A protein surface that combines an exposed β-strand edge, a patch of aromatic and aliphatic side chains, and acidic residues around the rim poses a mixed chemical problem. A binder has to fit its shape while making up for the water stripped from any polar group it buries. The target here, a DUF2441 domain-containing protein, presented such a site.

Target sequence: MEQYTTYRVKGKEIGLTFLFKYTLNGDLNGFEVAEGVLEDKQMSWLFSPRFPATESLIKANWINNTDICSKFDISIKPADISFNAMWTIFEYKVGKLEAEKEYKKMKEAEIIECMIAIPGYLKHIRENSIAQIHLCRYISKKRYQDELPTSPKGKNENPLLRNLAYKKTEK

The starting design was a 65-residue minibinder: NPVFPAEIEIDPDTMSLTIIDPEGIRKIREEEENGDSKEALIEFVEVLKKAFKLLRRLKREKERQ

A model of the two together, with the target as the first chain:
Amino acid sequence: MEQYTTYRVKGKEIGLTFLFKYTLNGDLNGFEVAEGVLEDKQMSWLFSPRFPATESLIKANWINNTDICSKFDISIKPADISFNAMWTIFEYKVGKLEAEKEYKKMKEAEIIECMIAIPGYLKHIRENSIAQIHLCRYISKKRYQDELPTSPKGKNENPLLRNLAYKKTEK
Amino acid sequence: NPVFPAEIEIDPDTMSLTIIDPEGIRKIREEEENGDSKEALIEFVEVLKKAFKLLRRLKREKERQ
Repeated sequence: MEQYTTYRVKGKEIGLTFLFKYTLNGDLNGFEVAEGVLEDKQMSWLFSPRFPATESLIKANWINNTDICSKFDISIKPADISFNAMWTIFEYKVGKLEAEKEYKKMKEAEIIECMIAIPGYLKHIRENSIAQIHLCRYISKKRYQDELPTSPKGKNENPLLRNLAYKKTEK
Repeated sequence: NPVFPAEIEIDPDTMSLTIIDPEGIRKIREEEENGDSKEALIEFVEVLKKAFKLLRRLKREKERQ
């Protein structure tokens, strides 16, 4: 299931259209020149420190940038964070009515947090032979906020980090 | 000669690229959150520029056929 927000940047006079696709946590997933051809001048302009490598960068430096908006129209297609999208990525399709009732109580930020967490939860239970709970309980008990157990090496970690994810710490 | 570790899939039919390995993006996010220098961003952008030049070349070669 592809869960990303697409920013369409269309030139008002110049025949260029860019698509920037960001995952739910704001990382760039894809870039496309949907219309036109990037010549060397445009390529040097785009592939510079202004490039919006994260969603916060396009929001901060492009959306309300007077110079950019004088030349381009920016439109946004939000990621699909509907109940059906969440139901699909959770995969364990039991108790749909109850899950939908719990979903309807969630704020948008909670929905996004939940959808970001689900893939890691599924990986964790698979790797540890843990039974998957129903989506309604996953939501109602806020299990998407659980800090997954660290590897055995975690006993040497900083106490603030002892409940962090499965991944090896990088310095 | 890419310095920044990034796995990028390219498609000259759609003039697009997809980020396969997110490790480089994570470093950019860390710089952003900490208010650090844009070193990882600059390296990533140079990789993107090289990848897109290759895309342009592949598109031209396909159109000549």

All structures and effects on binding described here were predicted by computation, and none was measured.

In the starting model, binder M15, L17 and I19 in strand 2 made backbone hydrogen bonds with target V33, F31 and N29. Helix 1 lay against target D27 and A53 to L57, while helix 2 covered the hydrophobic patch around target F47 and F51. Each candidate was made from, and compared with, the reference, meaning the best design so far.

L17R/R56F gave lower predicted affinity than the starting design. In strand 2, arginine lost the backbone hydrogen bond and packing that L17 had with target F31, and the neighbouring strand bonds disappeared as the binder shifted. In helix 2, F56 exchanged a salt bridge to target D40 and a hydrogen bond to the target L38 backbone for nonpolar contacts. Either edit could have been responsible.

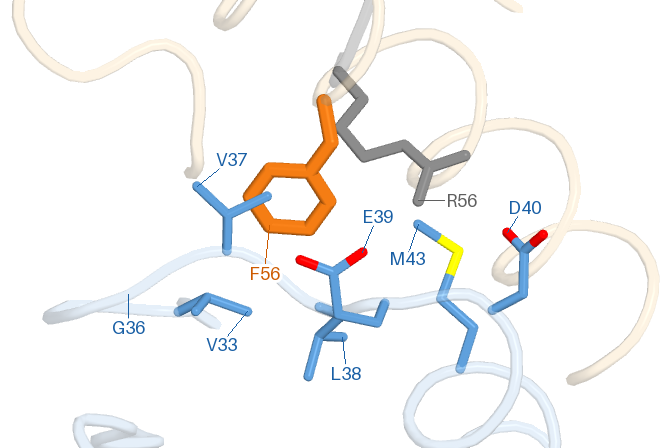
R56F near target V33, L38, D40 and M43, with the old side chain gray, the new one orange and target residues blue. Only one of the repeated predictions is pictured each time, with dashes for its possible hydrogen bonds; the text counts only contacts that most of the models share.

L48F, in helix 2, was predicted to be harmless but brought no gain. The ring kept leucine's contacts with target F47 and F51 and also reached target L28 and F31. The binder moved, however, and its L17 and I28 lost their packing, which may have cancelled the benefit.

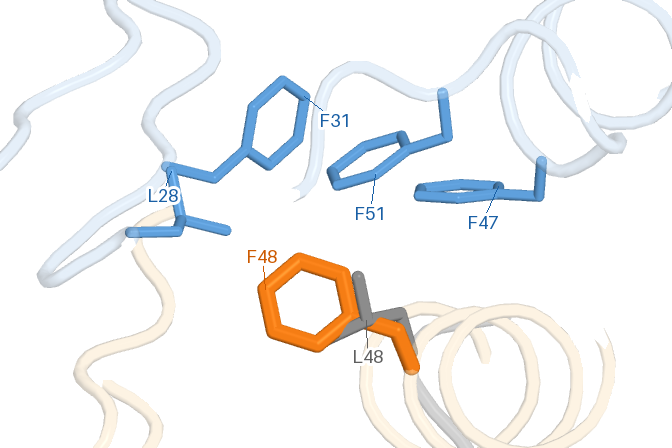
L48F among target L28, F31, F47 and F51.

Predicted affinity was much lower for L17E/I25V. In helix 1, valine still rested on target D27. E17 kept the backbone bond to target F31 but no longer packed against it, and binder M15 lost its bond to target V33. A carboxylate is a poor partner for an aromatic face, so L17E seemed the likelier cause.

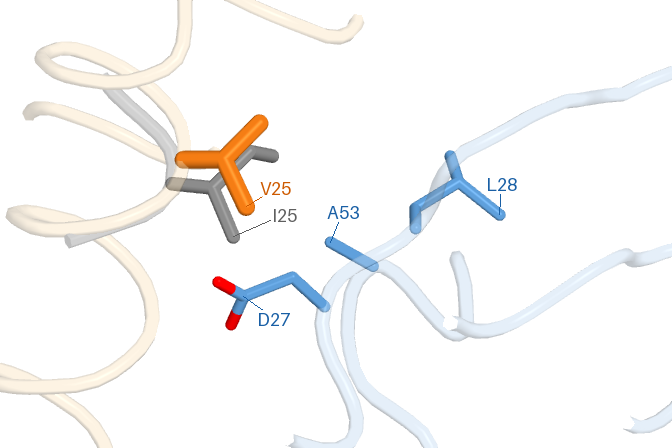
I25V beside target D27, L28 and A53.

The helix 2 pair L41I/F52L was predicted to be harmful. I41 kept contact with target P49 and added target L57. In the shifted complex, L52 touched target L38, M43 and F47 but fell short of target F31 and V33. The phenylalanine ring may have been needed to span that hydrophobic surface, although the edits were not separated.

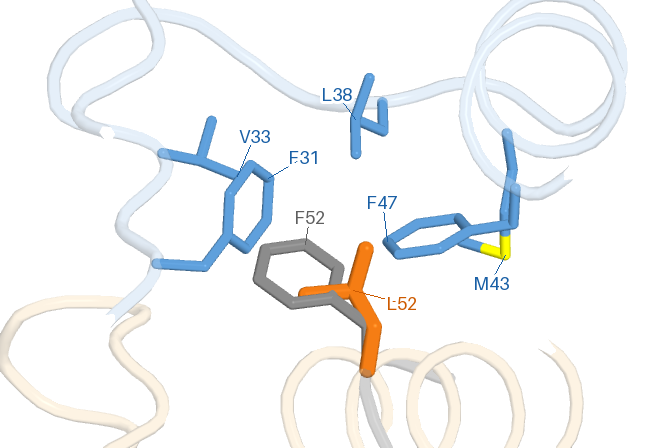
F52L with target F31, V33, L38, M43 and F47, the old binder overlaid on the new pose.

With I19L/P22Q, predicted affinity was higher, and this candidate became the reference. P22, at the start of helix 1, had made no lasting contact, whereas glutamine lay against target D27 and hydrogen-bonded to the backbone of target L28. As the binder resettled, L19 kept its strand bond to target N29 but stopped packing on target L28. The new hydrogen bond was a plausible contributor, though the gain belonged to the pair.

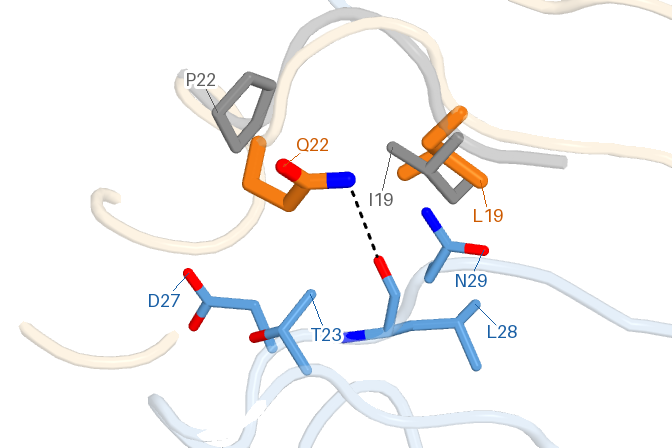
I19L/P22Q near target D27, L28 and N29, the old binder overlaid on the new pose.

S16W/I28W was predicted to be very harmful. On strand 2, W16 touched target F31 as well as target E32, but W28 in helix 1 found no stable partner where isoleucine had met target A53. The binder shifted, and its Q22, I25 and E32 all lost packing, suggesting that the bulky rings displaced helix 1. A new salt bridge from binder R26 to target D27 did not compensate.

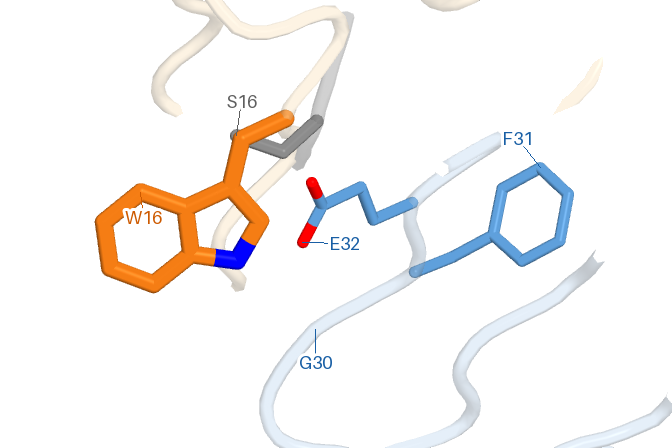
S16W beside target G30, F31 and E32.

Q22M alone lowered predicted affinity. Methionine still lay against target D27, but it lacks glutamine's amide, and the hydrogen bond to the target L28 backbone was gone. This suggested that the bond was useful in this reference, since new contacts elsewhere, including a salt bridge from binder D21 to target R162, did not offset the edit.

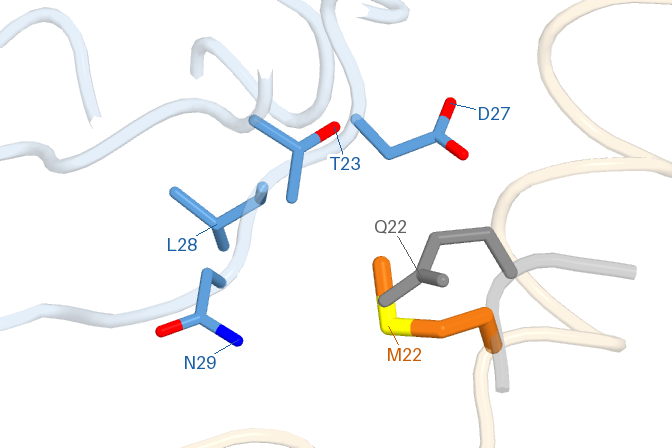
Q22M near target T23, D27, L28 and N29.

For L19I/R26D, predicted affinity was lower. Restoring isoleucine recovered packing on target L28 and kept the strand bond. In helix 1, R26 had only grazed target D27, and aspartate now put a negative charge close to that carboxylate. Repulsion was a reasonable explanation, but undoing I19L may also have mattered.

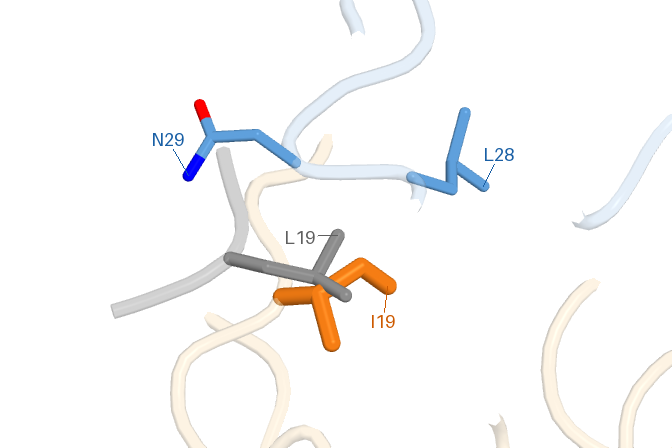
L19I beside target L28 and N29.

D21L, in the loop before helix 1, made predicted affinity much lower. Neither side chain held a steady contact with the target, so the effect was presumably indirect. Aspartate often stabilizes the start of a helix, which a leucine side chain cannot do by hydrogen bonding. The binder moved, losing the M15 bond to target V33 and the packing of L19 and Q22 on target N29 and D27.

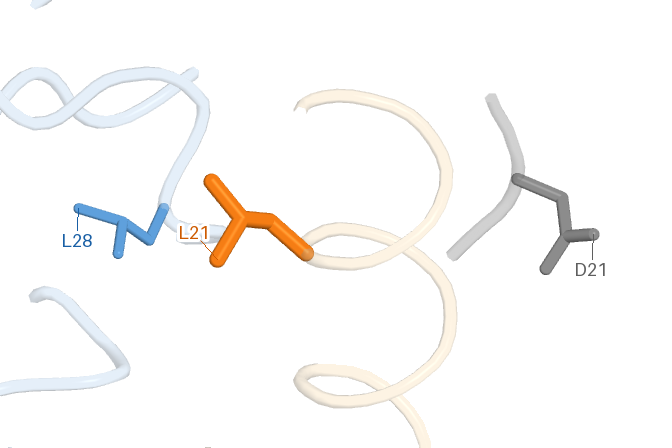
D21L with target L28, the old binder overlaid on the new pose.

P5A/I8L left predicted affinity about the same and was not kept. Binder position 5, in a loop, had no regular partner with either residue. In strand 1, L8 packed against target L164 where isoleucine had merely brushed target A165, a peripheral contact that apparently added little.

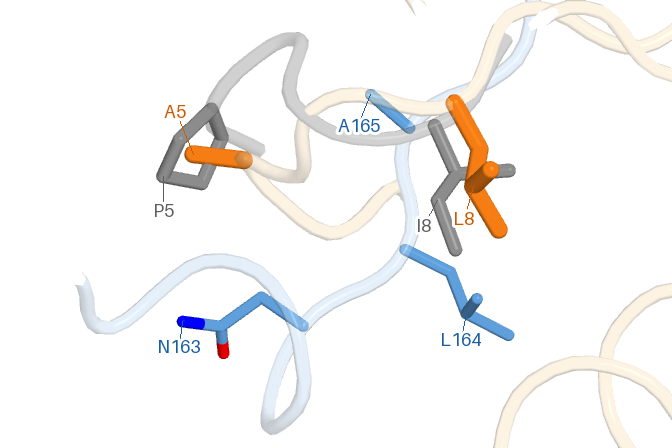
P5A/I8L with target N163, L164 and A165.

The candidate I25M/V45I was predicted to be neutral. M25 in helix 1 still met target D27, and I45 in helix 2 sat against target F47, S48 and F51 as valine had. Binder L41 gained a contact while helix 1 gave up some of its own, but both edited positions seemed to tolerate a similar nonpolar residue.

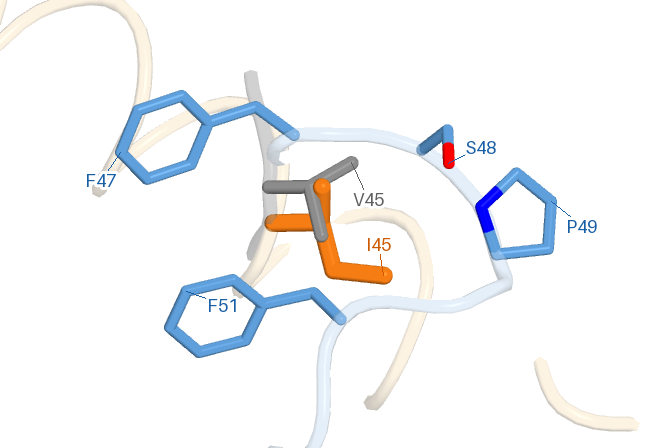
V45I against target F47, S48, P49 and F51.

Shortening a strand 1 side chain with I10V was predicted to be harmless, and the reference stood. Isoleucine had packed against target Y166, while valine only skimmed target K167. That contact near the target's C-terminus therefore appeared dispensable.

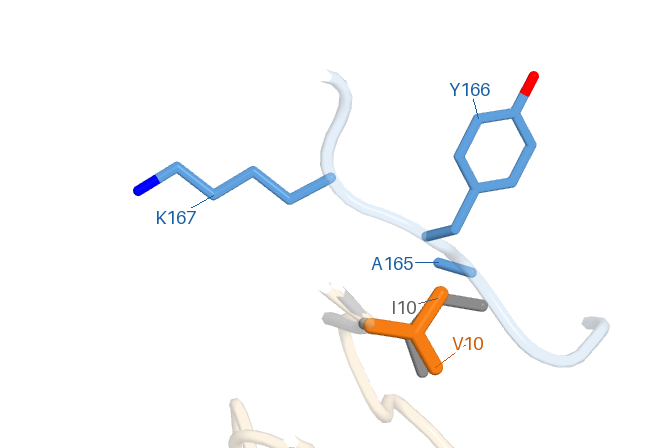
I10V near target A165, Y166 and K167.

L41M made no appreciable difference to predicted affinity. Early in helix 2, methionine kept the contact with target P49 and extended to target A53 as the binder shifted. Any extra burial may have been balanced by the cost of ordering a more flexible side chain.

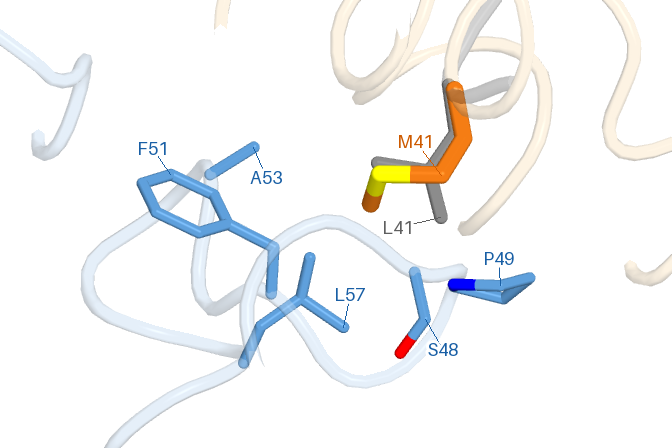
L41M among target P49, F51, A53 and L57.

L19F/R56F came out with lower predicted affinity. F19 preserved the strand bond to target N29 and spread onto target L28 and G30. F56 touched only target V37, giving up arginine's interactions with target L38, D40 and M43. Both candidates carrying R56F had thus fared worse, which pointed to the arginine's polar bonds without isolating them.

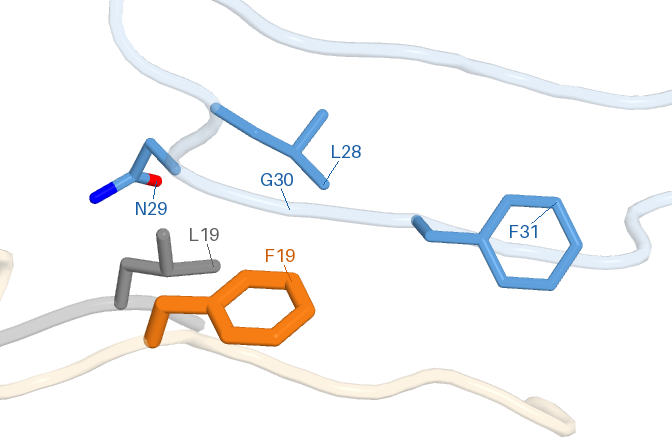
L19F beside target L28, N29, G30 and F31.

L17E/R29Y was predicted to be severely harmful. In the reference, L17 paired with the backbone of target F31, and R29 in helix 1 formed a salt bridge with target D27 and a hydrogen bond to the target N25 backbone. The edited binder could not be placed reliably, so its contacts were unknown. Charging the strand while removing that salt bridge may have undermined both regions at once.

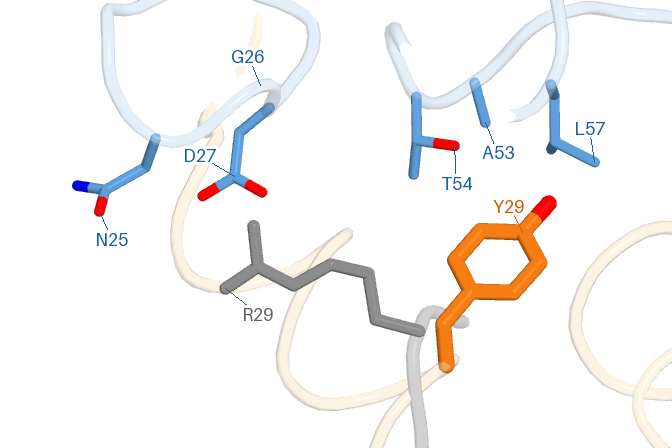
R29Y near target N25, G26, D27 and T54, the variant overlaid on the earlier design's pose.

Predicted affinity held steady with K49H, which was not carried forward. This helix 2 lysine had hydrogen-bonded to target S44 and leaned on target F47. Histidine dropped the bond, kept target F47 and picked up target M43, which binder K53 ceased to touch. The exchange looked roughly even.

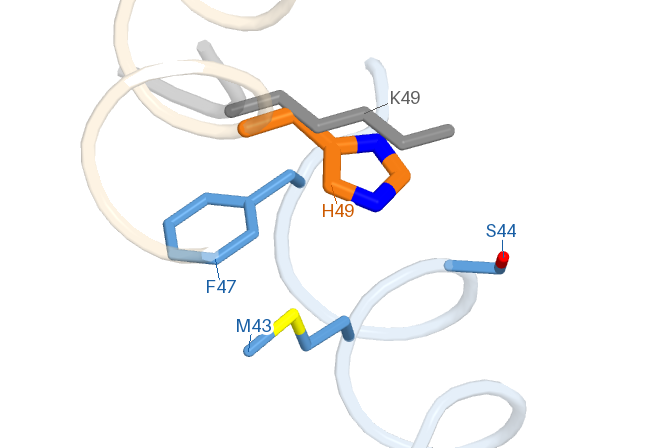
K49H with target M43, S44 and F47.

F44L, also in helix 2, was predicted to be harmful. Phenylalanine had sat among target L28, F51 and A53, whereas leucine reached none of them and touched target L160 instead. Binder L41 also came away from target P49. As a single edit, this suggested that the site needed the ring's size and shape as well as its hydrophobicity.

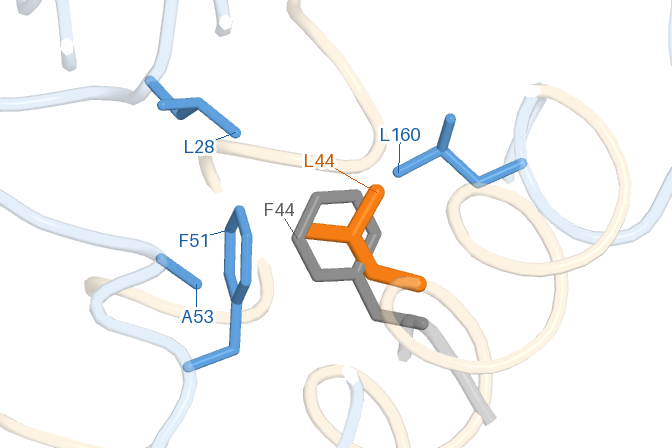
F44L with target L28, F51, A53 and L160.

After E23A, predicted affinity was essentially unchanged, and the reference stayed. Neither glutamate nor alanine at this helix 1 position engaged the target consistently. Although the binder shifted, the charge seemed to matter little.

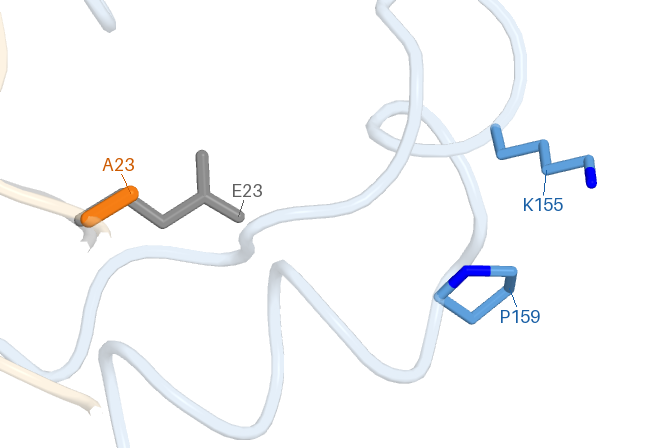
E23A with target K155 and P159.

E32I gave higher predicted affinity and was adopted. Late in helix 1, glutamate had lain against target L57 without the hydrogen bonds it made in the starting model. Isoleucine packed on target T54 instead, and a nonpolar residue plausibly avoided the cost of partly burying an unpaired charge. The binder also moved, bringing L19 onto target L28 and R29 onto target G26 and D27, while its Q22 and I28 lost their contacts.

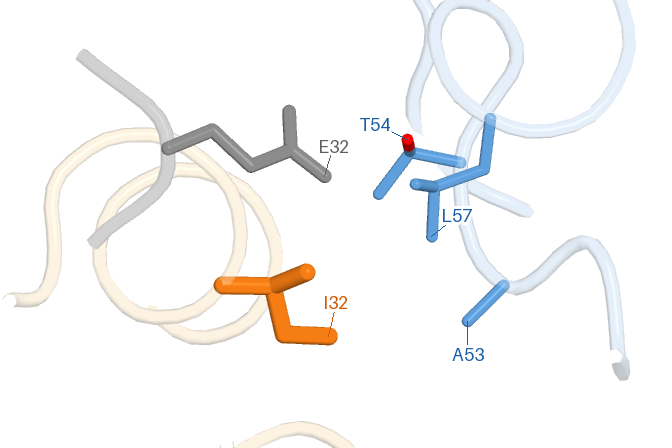
E32I near target A53, T54 and L57, the old binder overlaid on the new pose.

The best design overall carried I19L/P22Q/E32I, with a confidently modelled interface and higher predicted affinity than the start.

Its sequence was: NPVFPAEIEIDPDTMSLTLIDQEGIRKIREEIENGDSKEALIEFVEVLKKAFKLLRRLKREKERQ

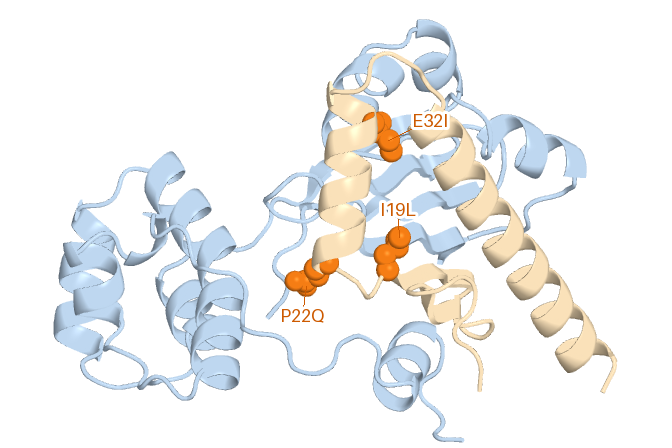
The whole final complex, with the target pale blue, the binder pale orange and the I19L/P22Q/E32I side chains as orange spheres.

Taken together, the predictions favored a binder whose M15, L17 and L19 paired through the backbone with target V33, F31 and N29, with a nonpolar side chain at position 17. On helix 2, they favored aromatic F44 against target L28 and A53. Paired edits also supported aromatic F52 across target F31, V33 and F47, and positively charged R56 beside target D40. On helix 1, they favored nonpolar I32 on target T54 and, less certainly, R29 at target D27. Glutamine was preferred to methionine at binder position 22, although its hydrogen bond was absent from the best model, and binder D21 was worth keeping despite having no steady target contact.

The predictions argued against leucine at binder positions 21 and 44. On the evidence of combined edits, they also disfavored a charge at position 17, an acid near target D27, and tryptophans at positions 16 and 28 together. Modest nonpolar swaps at binder positions 8, 10, 25, 41, 45 and 48 could be tolerated, but added hydrophobic contact did not by itself mean higher predicted affinity.